Designing a minibinder against a fish C-type lectin domain

This site poses a problem of mixed chemistry: aromatic rings that favor a nonpolar cover lie among acidic and basic side chains that need water or a polar partner. A binder has to cover the rings without stranding the charges. The target is C-type lectin domain family 4 member M-like from Paramisgurnus dabryanus, and the binder is a helical protein of 86 residues. All structures and binding outcomes here are computed rather than measured.

Target sequence: MEKKLLIFQIKNLTKERDELMNEREELKKWLTEQDQRSDNLRWIYYNLSFYYISSEKRNWSDSRRDCEERGANLLIINNKEEQEFVLKATGGQYCYYWIGLSKVGGVWKWVDGTTLTFRFWMKGYPRSDNQYCAEIFTSGWTDYSCDFNNRWICEKRILQ

Starting binder: LSGLSIEEQVEALLREFRALLAEAEARGASESRKARIRSSIDRVEHIRALHRDGVPDEMLAENLETLAEKARHMVATEGEDDGDDQ

Folding the sequences together gives this model.
């Protein structure tokens, strides 16, 4: 009766503990890698993610590869709150930043393969004239040529 | 382009990209190369609109510098474009 409930609770707590320990170990590995790259001070924490805002410029594919080499993804924007944070973090510099959104087979998809649901296109965008990659700007997203050199934003999600 | 006003830089870049586009069209360069040139023209025109709307020069300079670098690269590769991949 009471003993049976306590045994069940211990099993659940043990499972939860083991999952958290694994996530902690993965984060420790990632942090060690960023420290070895001398990058740990360039990551900005917000709402269970770390963000890297480049000062360099690369095309979309090379920007995506850079994020992946850092153990992260080119930025995926899931909601309005994340959009507002990112705009603030860029400091309103009137710079274009690559985000992890590209047109694949006529459909806009994030770098994780999910389709576009939250949208924040600048007025008059997307255009469709061979512009297959998305960038964030002060007033919203634009689509542009993927070979153009921009700054970019990486995101490392810590938890689900 | 250093030392020029924003408007002078815009005008110079538009002339250069339009010349690149005309040359690419005349020799039948790839659609990819032509699209890249057209996208650059669109971006320069967008920067001009921002400038005319009162965005300070220093906030536009980095974007123009990047476009100038792209124009120099495209001039340097004029005989080596994607058209050879057809």
């Amino acid at each position: 009766m009471e003993k049976k409930l306590l045994i069940f609770q211990i099993k659940n707590l043990t499972k939860e503990r083991d999952e958290l320990m694994n996530e902690r170990e993965e984060l420790k590995k990632w942090l060690t890698e960023q420290d070895q790259r001398s990058d740990n001070l360039r990551w900005i924490y917000y709402n269970l993610s770390f963000y890297y805002i480049s000062s360099e410029k690369r095309n979309w594919s090379d920007s995506r590869r850079d994020c992946e080499e850092r153990g992260a993804n080119l930025l995926i924007i899931n909601n309005k709150e994340e959009q507002e944070f990112v705009l603030k973090a860029t400091g309103g510099q009137y710079c274009y930043y690559w985000i992890g959104l590209s047109k694949v087979g006529g459909v806009w998809k994030w770098v994780d393969g999910t389709t576009l649901t939250f949208r924040f296109w600048m007025k008059g965008y997307p255009r469709s004239d061979n512009q297959y990659c998305a960038e964030i700007f002060t007033s919203g997203w634009t689509d542009y040529s993927c070979d153009f050199n921009n700054r970019w934003i990486c995101e490392k999600r810590i938890l689900q | 382009l250093s030392g020029l006003s924003i408007e002078e830089q815009v005008e110079a870049l538009l002339r250069e990209f339009r010349a690149l586009l005309a040359e690419a069209e005349a020799r039948g360069a790839s659609e990819s190369r032509k699209a890249r040139i057209r996208s650059s023209i669109d971006r320069v025109e967008h920067i001009r609109a921002l400038h005319r709307d009162g965005v300070p020069d220093e906030m536009l300079a980095e974007n123009l510098e990047t476009l100038a670098e792209k124009a120099r690269h495209m001039v340097a590769t004029e005989g080596e474009d994607d058209g050879d991949d057809q």

The binder meets the target mainly through helices 2 and 3. Substitutions always refer to the binder, and each candidate is built on and compared with the baseline, meaning the best design so far.

The first candidate is R43N/H46R, in helix 2. R43 forms a salt bridge with target E135 and rests against Y96 and Y144, while H46 hydrogen bonds to target Y96 and touches M122. Once the pair is introduced, predicted binding weakens, so the baseline stays. No reliable pose emerges, but a short, neutral asparagine could not preserve that salt bridge, which may contribute.

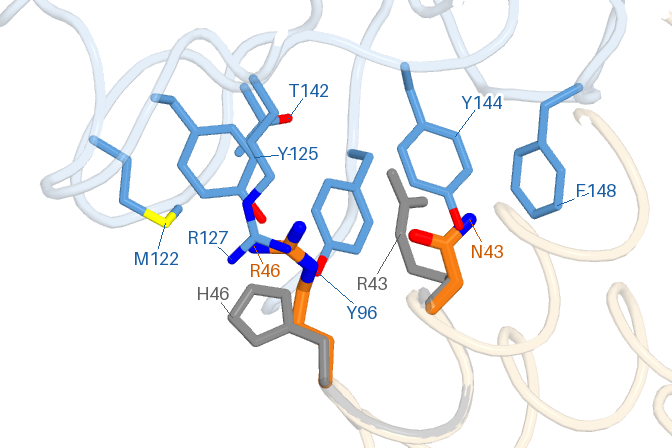
R43N/H46R overlaid on the earlier pose near target Y96, M122 and Y144, with old side chains gray, new ones orange and target residues blue. Throughout, dashed lines are the polar contacts of just the one model drawn; the description keeps to bonds found in a majority of the models.

S39R/M59R changes a helix 2 serine that hydrogen bonds to target Y144 through the backbone and a helix 3 methionine lying against target Y94. From what the model says, it likely diminishes binding greatly. The placement is uncertain, though arginine could be too bulky for the first position or too polar for the second.

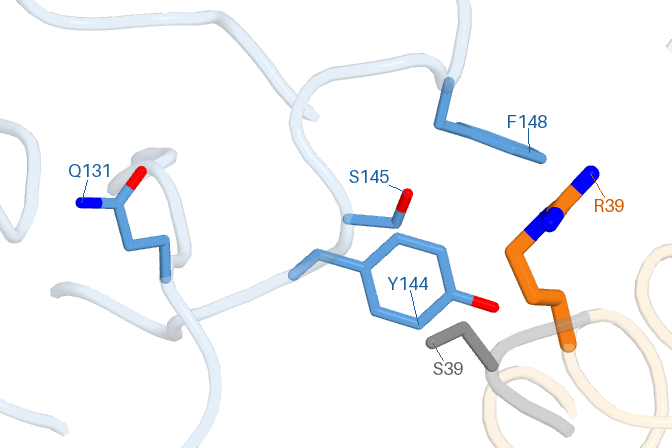
S39R with target Q131, Y144, S145 and F148.

In D42R/K70R, D42 on helix 2 has no stable partner, while K70 on helix 3 pairs with target D147 and touches F148. The predicted call is far better, and this becomes the baseline. R70 keeps the lysine's contacts. R42 gains a salt bridge to target D129 and hydrogen bonds to Y125 and the D143 backbone, despite lying against the target's positive R127. These gains suggest that R42 matters more, but neither substitution is tested alone.

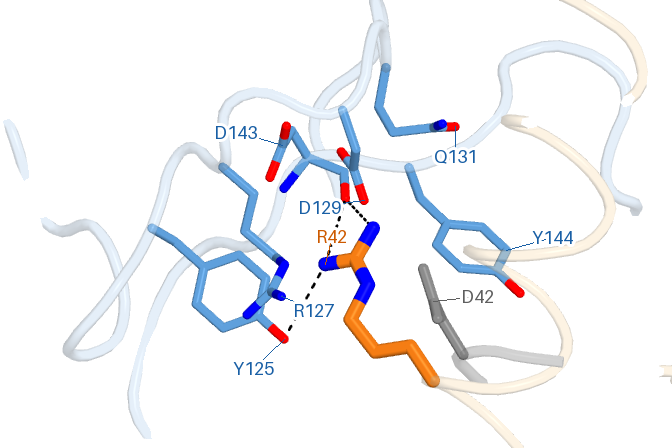
D42R with target Y125, R127, D129 and D143.

R36M/D85P replaces a helix 2 arginine paired with target D147 and a tail aspartate touching target Y132. It appears detrimental to predicted binding and is dropped. M36 still touches D147, P85 has no lasting contact, and binder R70 trades its own D147 salt bridge for a backbone hydrogen bond. Depriving that acid of both positive partners may be the cost.

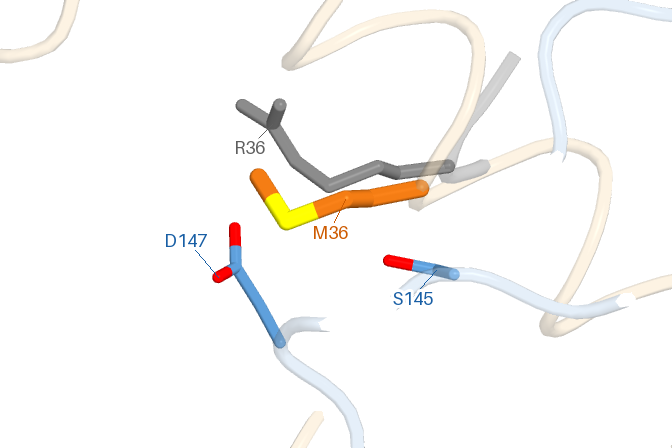
R36M with target S145 and D147.

A35S/H73F alters a helix 2 alanine that grazes target D129, N130 and Q131, and a helix 3 histidine with no regular partner. With both introduced, the design becomes a tighter binder in the model, and both carry forward. S35 hydrogen bonds to target Q131, while F73 makes no persistent contact. A small hydroxyl plausibly suits this polar loop, although an indirect effect of F73 is possible.

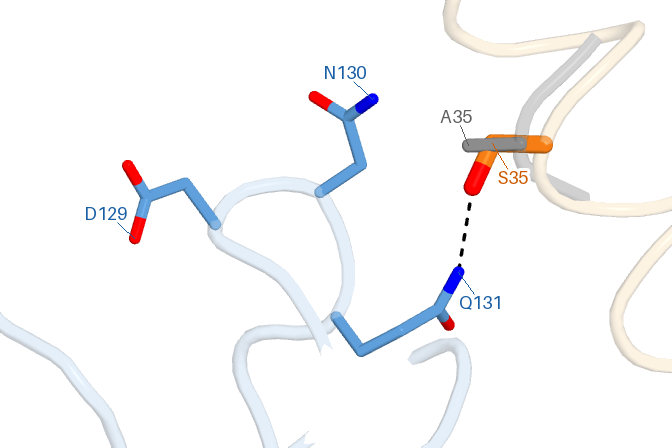
A35S with target D129, N130 and Q131.

Next is S39D/A61E. S39 now hydrogen bonds to target Y144 and S145, and A61 on helix 3 has no stable contact. The model suggests that the pair likely has little effect on binding, so it is not kept. The binder shifts, D39 hydrogen bonds to target Y125 and touches R127, and E61 finds no partner. The gains may simply offset losses, including the salt bridge from binder R36 to target D147.

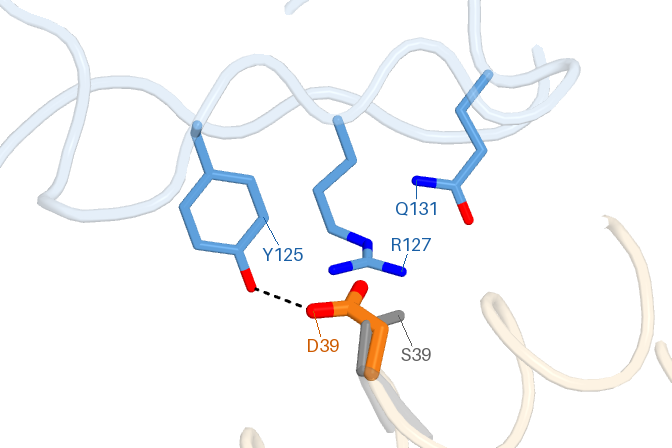
S39D near target Y125, R127 and Q131, with the old binder overlaid on the new pose.

S35Y/M59W enlarges the serine bonded to target Q131 and the methionine against target Y94. The computed call is far worse. Y35 hydrogen bonds to the backbone of target N130 and Q131, and W59 lies against target Q93 and Y94, while binder H46 loses target M122. The contacts do not explain so large a drop.

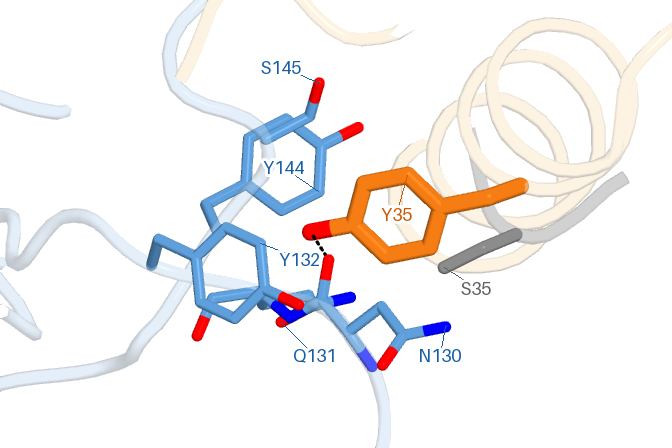
S35Y with target N130, Q131 and Y132.

H46W/L50M changes two helix 2 residues. H46 hydrogen bonds to target Y96 and touches M122 and F137, and L50 covers target Y94 and F137. The pair appears strongly detrimental to modelled binding. W46 touches target Y94 and F137, M50 keeps only Y94, and the pose shifts, breaking polar contacts at binder positions 35, 36 and 39. The large indole may be displacing the helix.

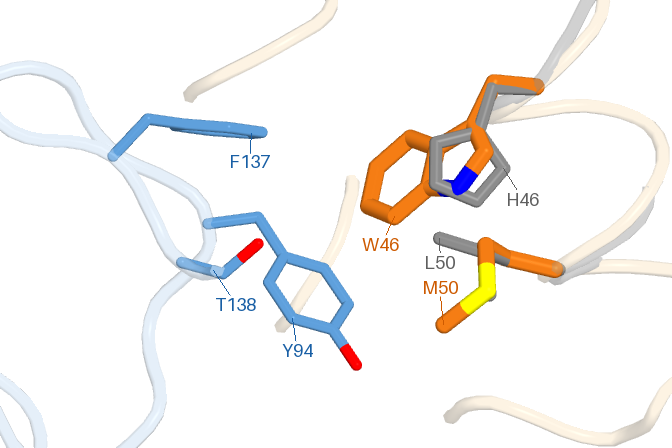
H46W/L50M near target Y94, F137 and T138, with the old binder overlaid on the new pose.

In S40H/N63L, S40 on helix 2 only brushes target Y144, whereas N63 on helix 3 hydrogen bonds to the target's Y94 backbone and touches Y96. Once these go in, the design becomes a weaker binder by prediction. It docks differently, with H40 hydrogen bonding to target Y144 and L63 among target Y94, Y96 and F137. Leucine's side chain cannot supply the amide's hydrogen bond, which may help position the binder.

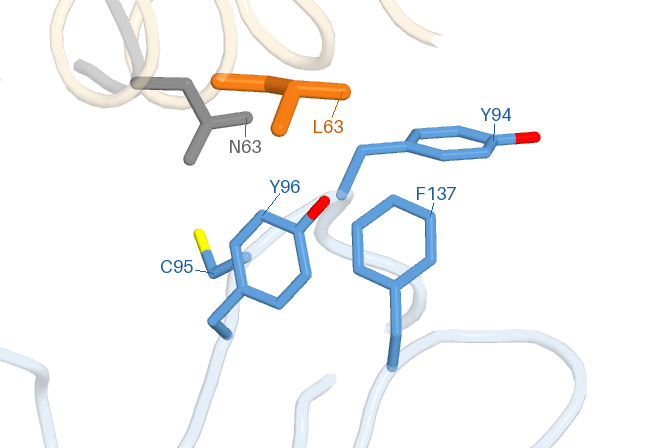
N63L with target Y94, C95, Y96 and F137.

E62Q/L67F sits in helix 3, where E62 pairs with target R151 and touches K57, and L67 meets target F148. According to the model, it likely diminishes binding sharply. There is no trustworthy pose to inspect, but losing the negative charge and crowding F148 are both plausible causes.

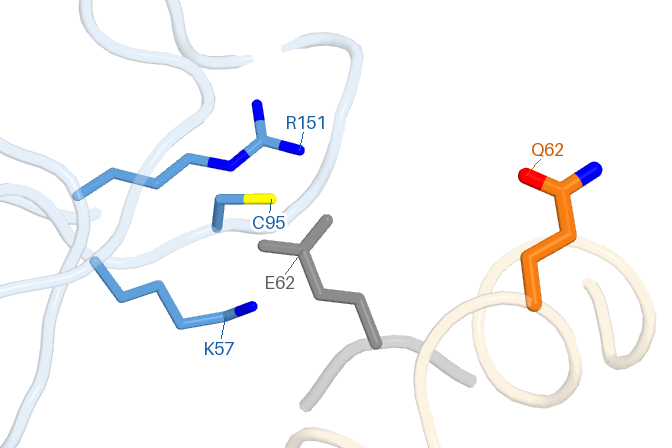
E62Q overlaid on the earlier pose near target K57, C95 and R151.

R42N/E62H replaces that same glutamate along with the arginine beside target R127. The predicted call is far worse. In a shifted pose, N42 hardly reaches R127, and H62 touches target C95 with no bridge to R151. Both candidates that remove the acid at 62 fare badly, which suggests that its charge matters, though each carries a second substitution.

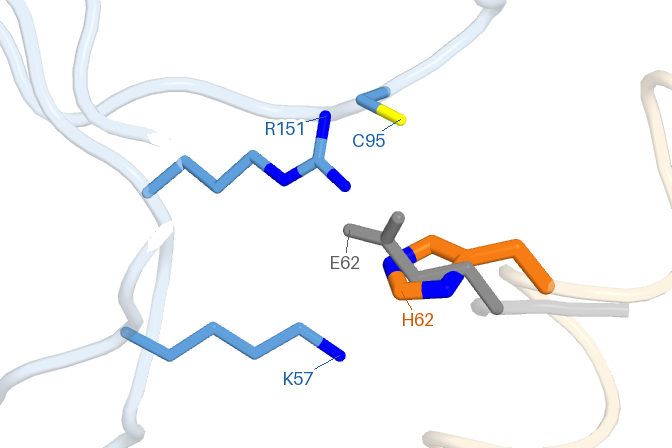
E62H with target K57, C95 and R151.

S39D/H46I revisits the serine bonded to target Y144 and S145 and the histidine against target Y96, M122 and F137. It appears beneficial to predicted binding and becomes the baseline. The pose shifts, D39 hydrogen bonds to target Y125 and forms a salt bridge with R127, and I46 rests on target F137. Since S39D made little difference alongside A61E, the isoleucine probably matters, either through its nonpolar fit or by letting the aspartate pair with R127.

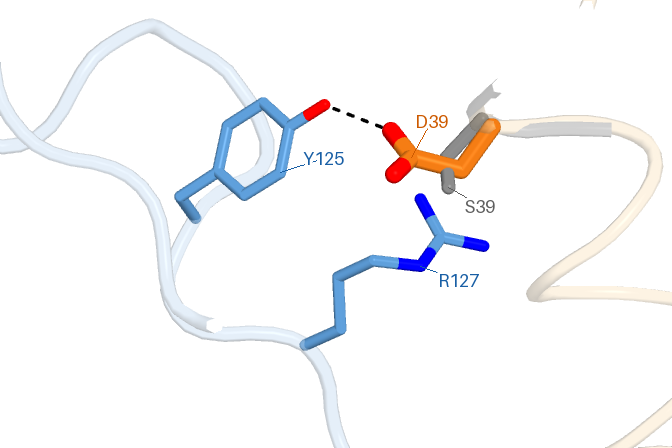
S39D near target Y125 and R127, with the old binder overlaid on the new pose.

Now take R43E/T66S. R43 pairs with target E135, hydrogen bonds to T142 and the D143 backbone, and lies against Y96 and F137. T66 on helix 3 hydrogen bonds to target K57 and touches Y96 and F148. Once both are substituted, expected binding becomes much weaker. No dependable pose results. E43 would probably repel target E135, and serine lacks the methyl group that threonine can offer the rings.

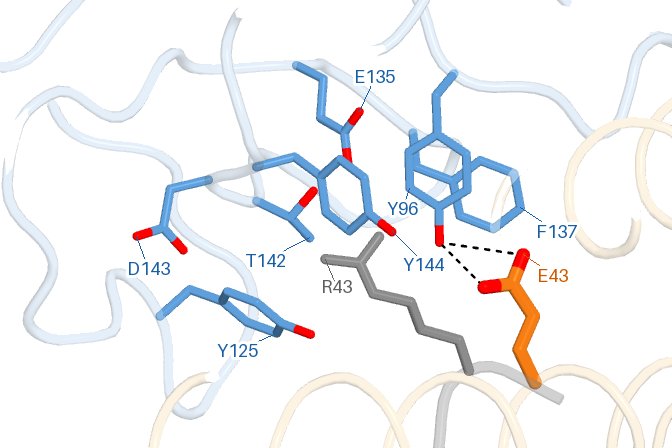
R43E with target Y96, E135, F137, T142 and D143.

N63W/F73D replaces the asparagine bonded to the target's Y94 backbone and the phenylalanine, which now touches target S145 and F148. Going by the model, it likely reduces binding severely. W63 spreads across target Y94, Y96, F137 and T138 and hydrogen bonds to the C95 backbone, but binder V55 and M59 lose contacts with Y94, and D73 has no stable partner. Crowding at 63, lost aromatic contact at 73, or both could be responsible.

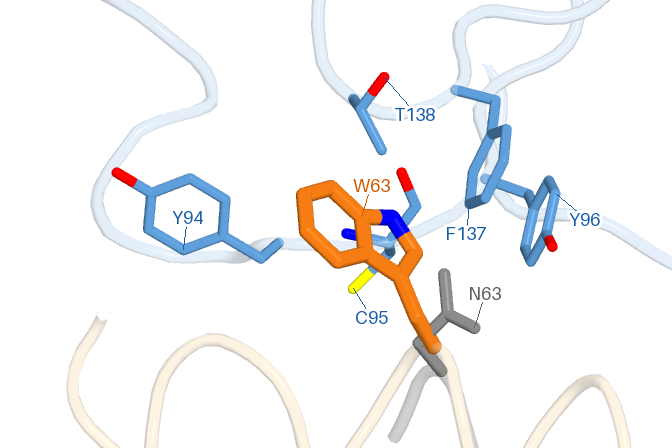
N63W with target Y94, C95, Y96, F137 and T138.

S32R/G83N changes a helix 2 serine that skims target D129 and N130 and a tail glycine with no regular contact. The computed call is no real difference, and the baseline stays. Neither new side chain engages the target consistently, so these positions are probably peripheral.

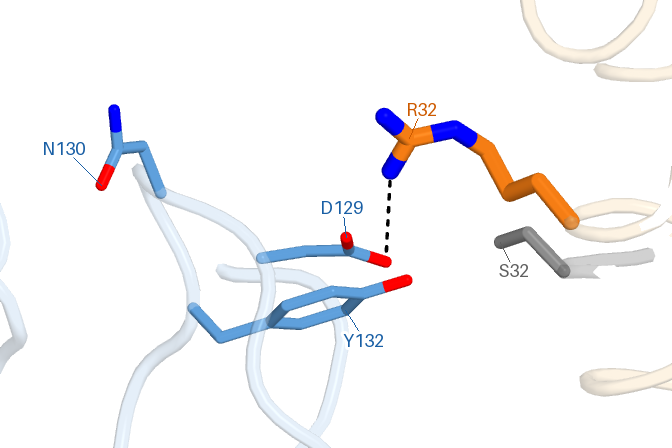
S32R with target D129, N130 and Y132.

The best design overall carries A35S/S39D/D42R/H46I/K70R/H73F. It is predicted to bind far better than the start, with a confidently modelled interface.

Final binder: LSGLSIEEQVEALLREFRALLAEAEARGASESRKSRIRDSIRRVEIIRALHRDGVPDEMLAENLETLAERARFMVATEGEDDGDDQ

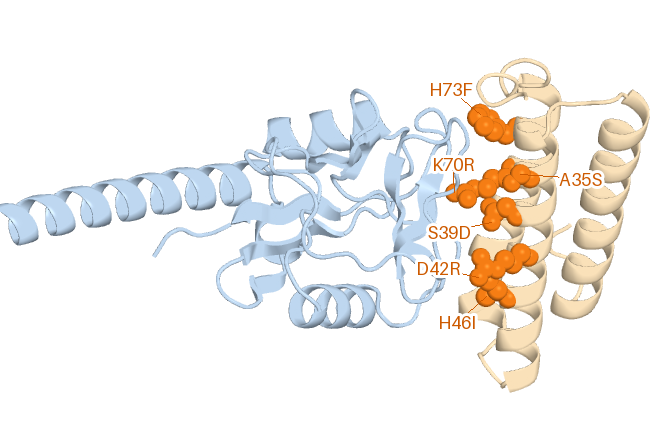
The final complex, with the target pale blue, the binder pale orange and side chains that differ from the start as orange spheres.

The predictions favor a binder that matches the target's charges: acids at binder 39 for target R127 and at binder 62 for target K57 and R151, and arginines at binder 43 and 70 that pair with target E135 while lying against aromatic rings. They also favor hydrogen bonding from a small serine at 35, an arginine at 42, an asparagine at 63 and a threonine at 66. Nonpolar cover comes from binder I46 and I47 on target F137, binder L50, V55 and L60 on target Y94, and binder F73 on target F148.

Because the substitutions come in pairs, preferences at single positions remain inferences. Within that limit, the predictions argue against removing the charge at binder 36, 43 or 62, placing arginine at 39 or 59, or putting large aromatics at 35, 46, 59, 63 or 67, even where a bigger ring touches more of the target.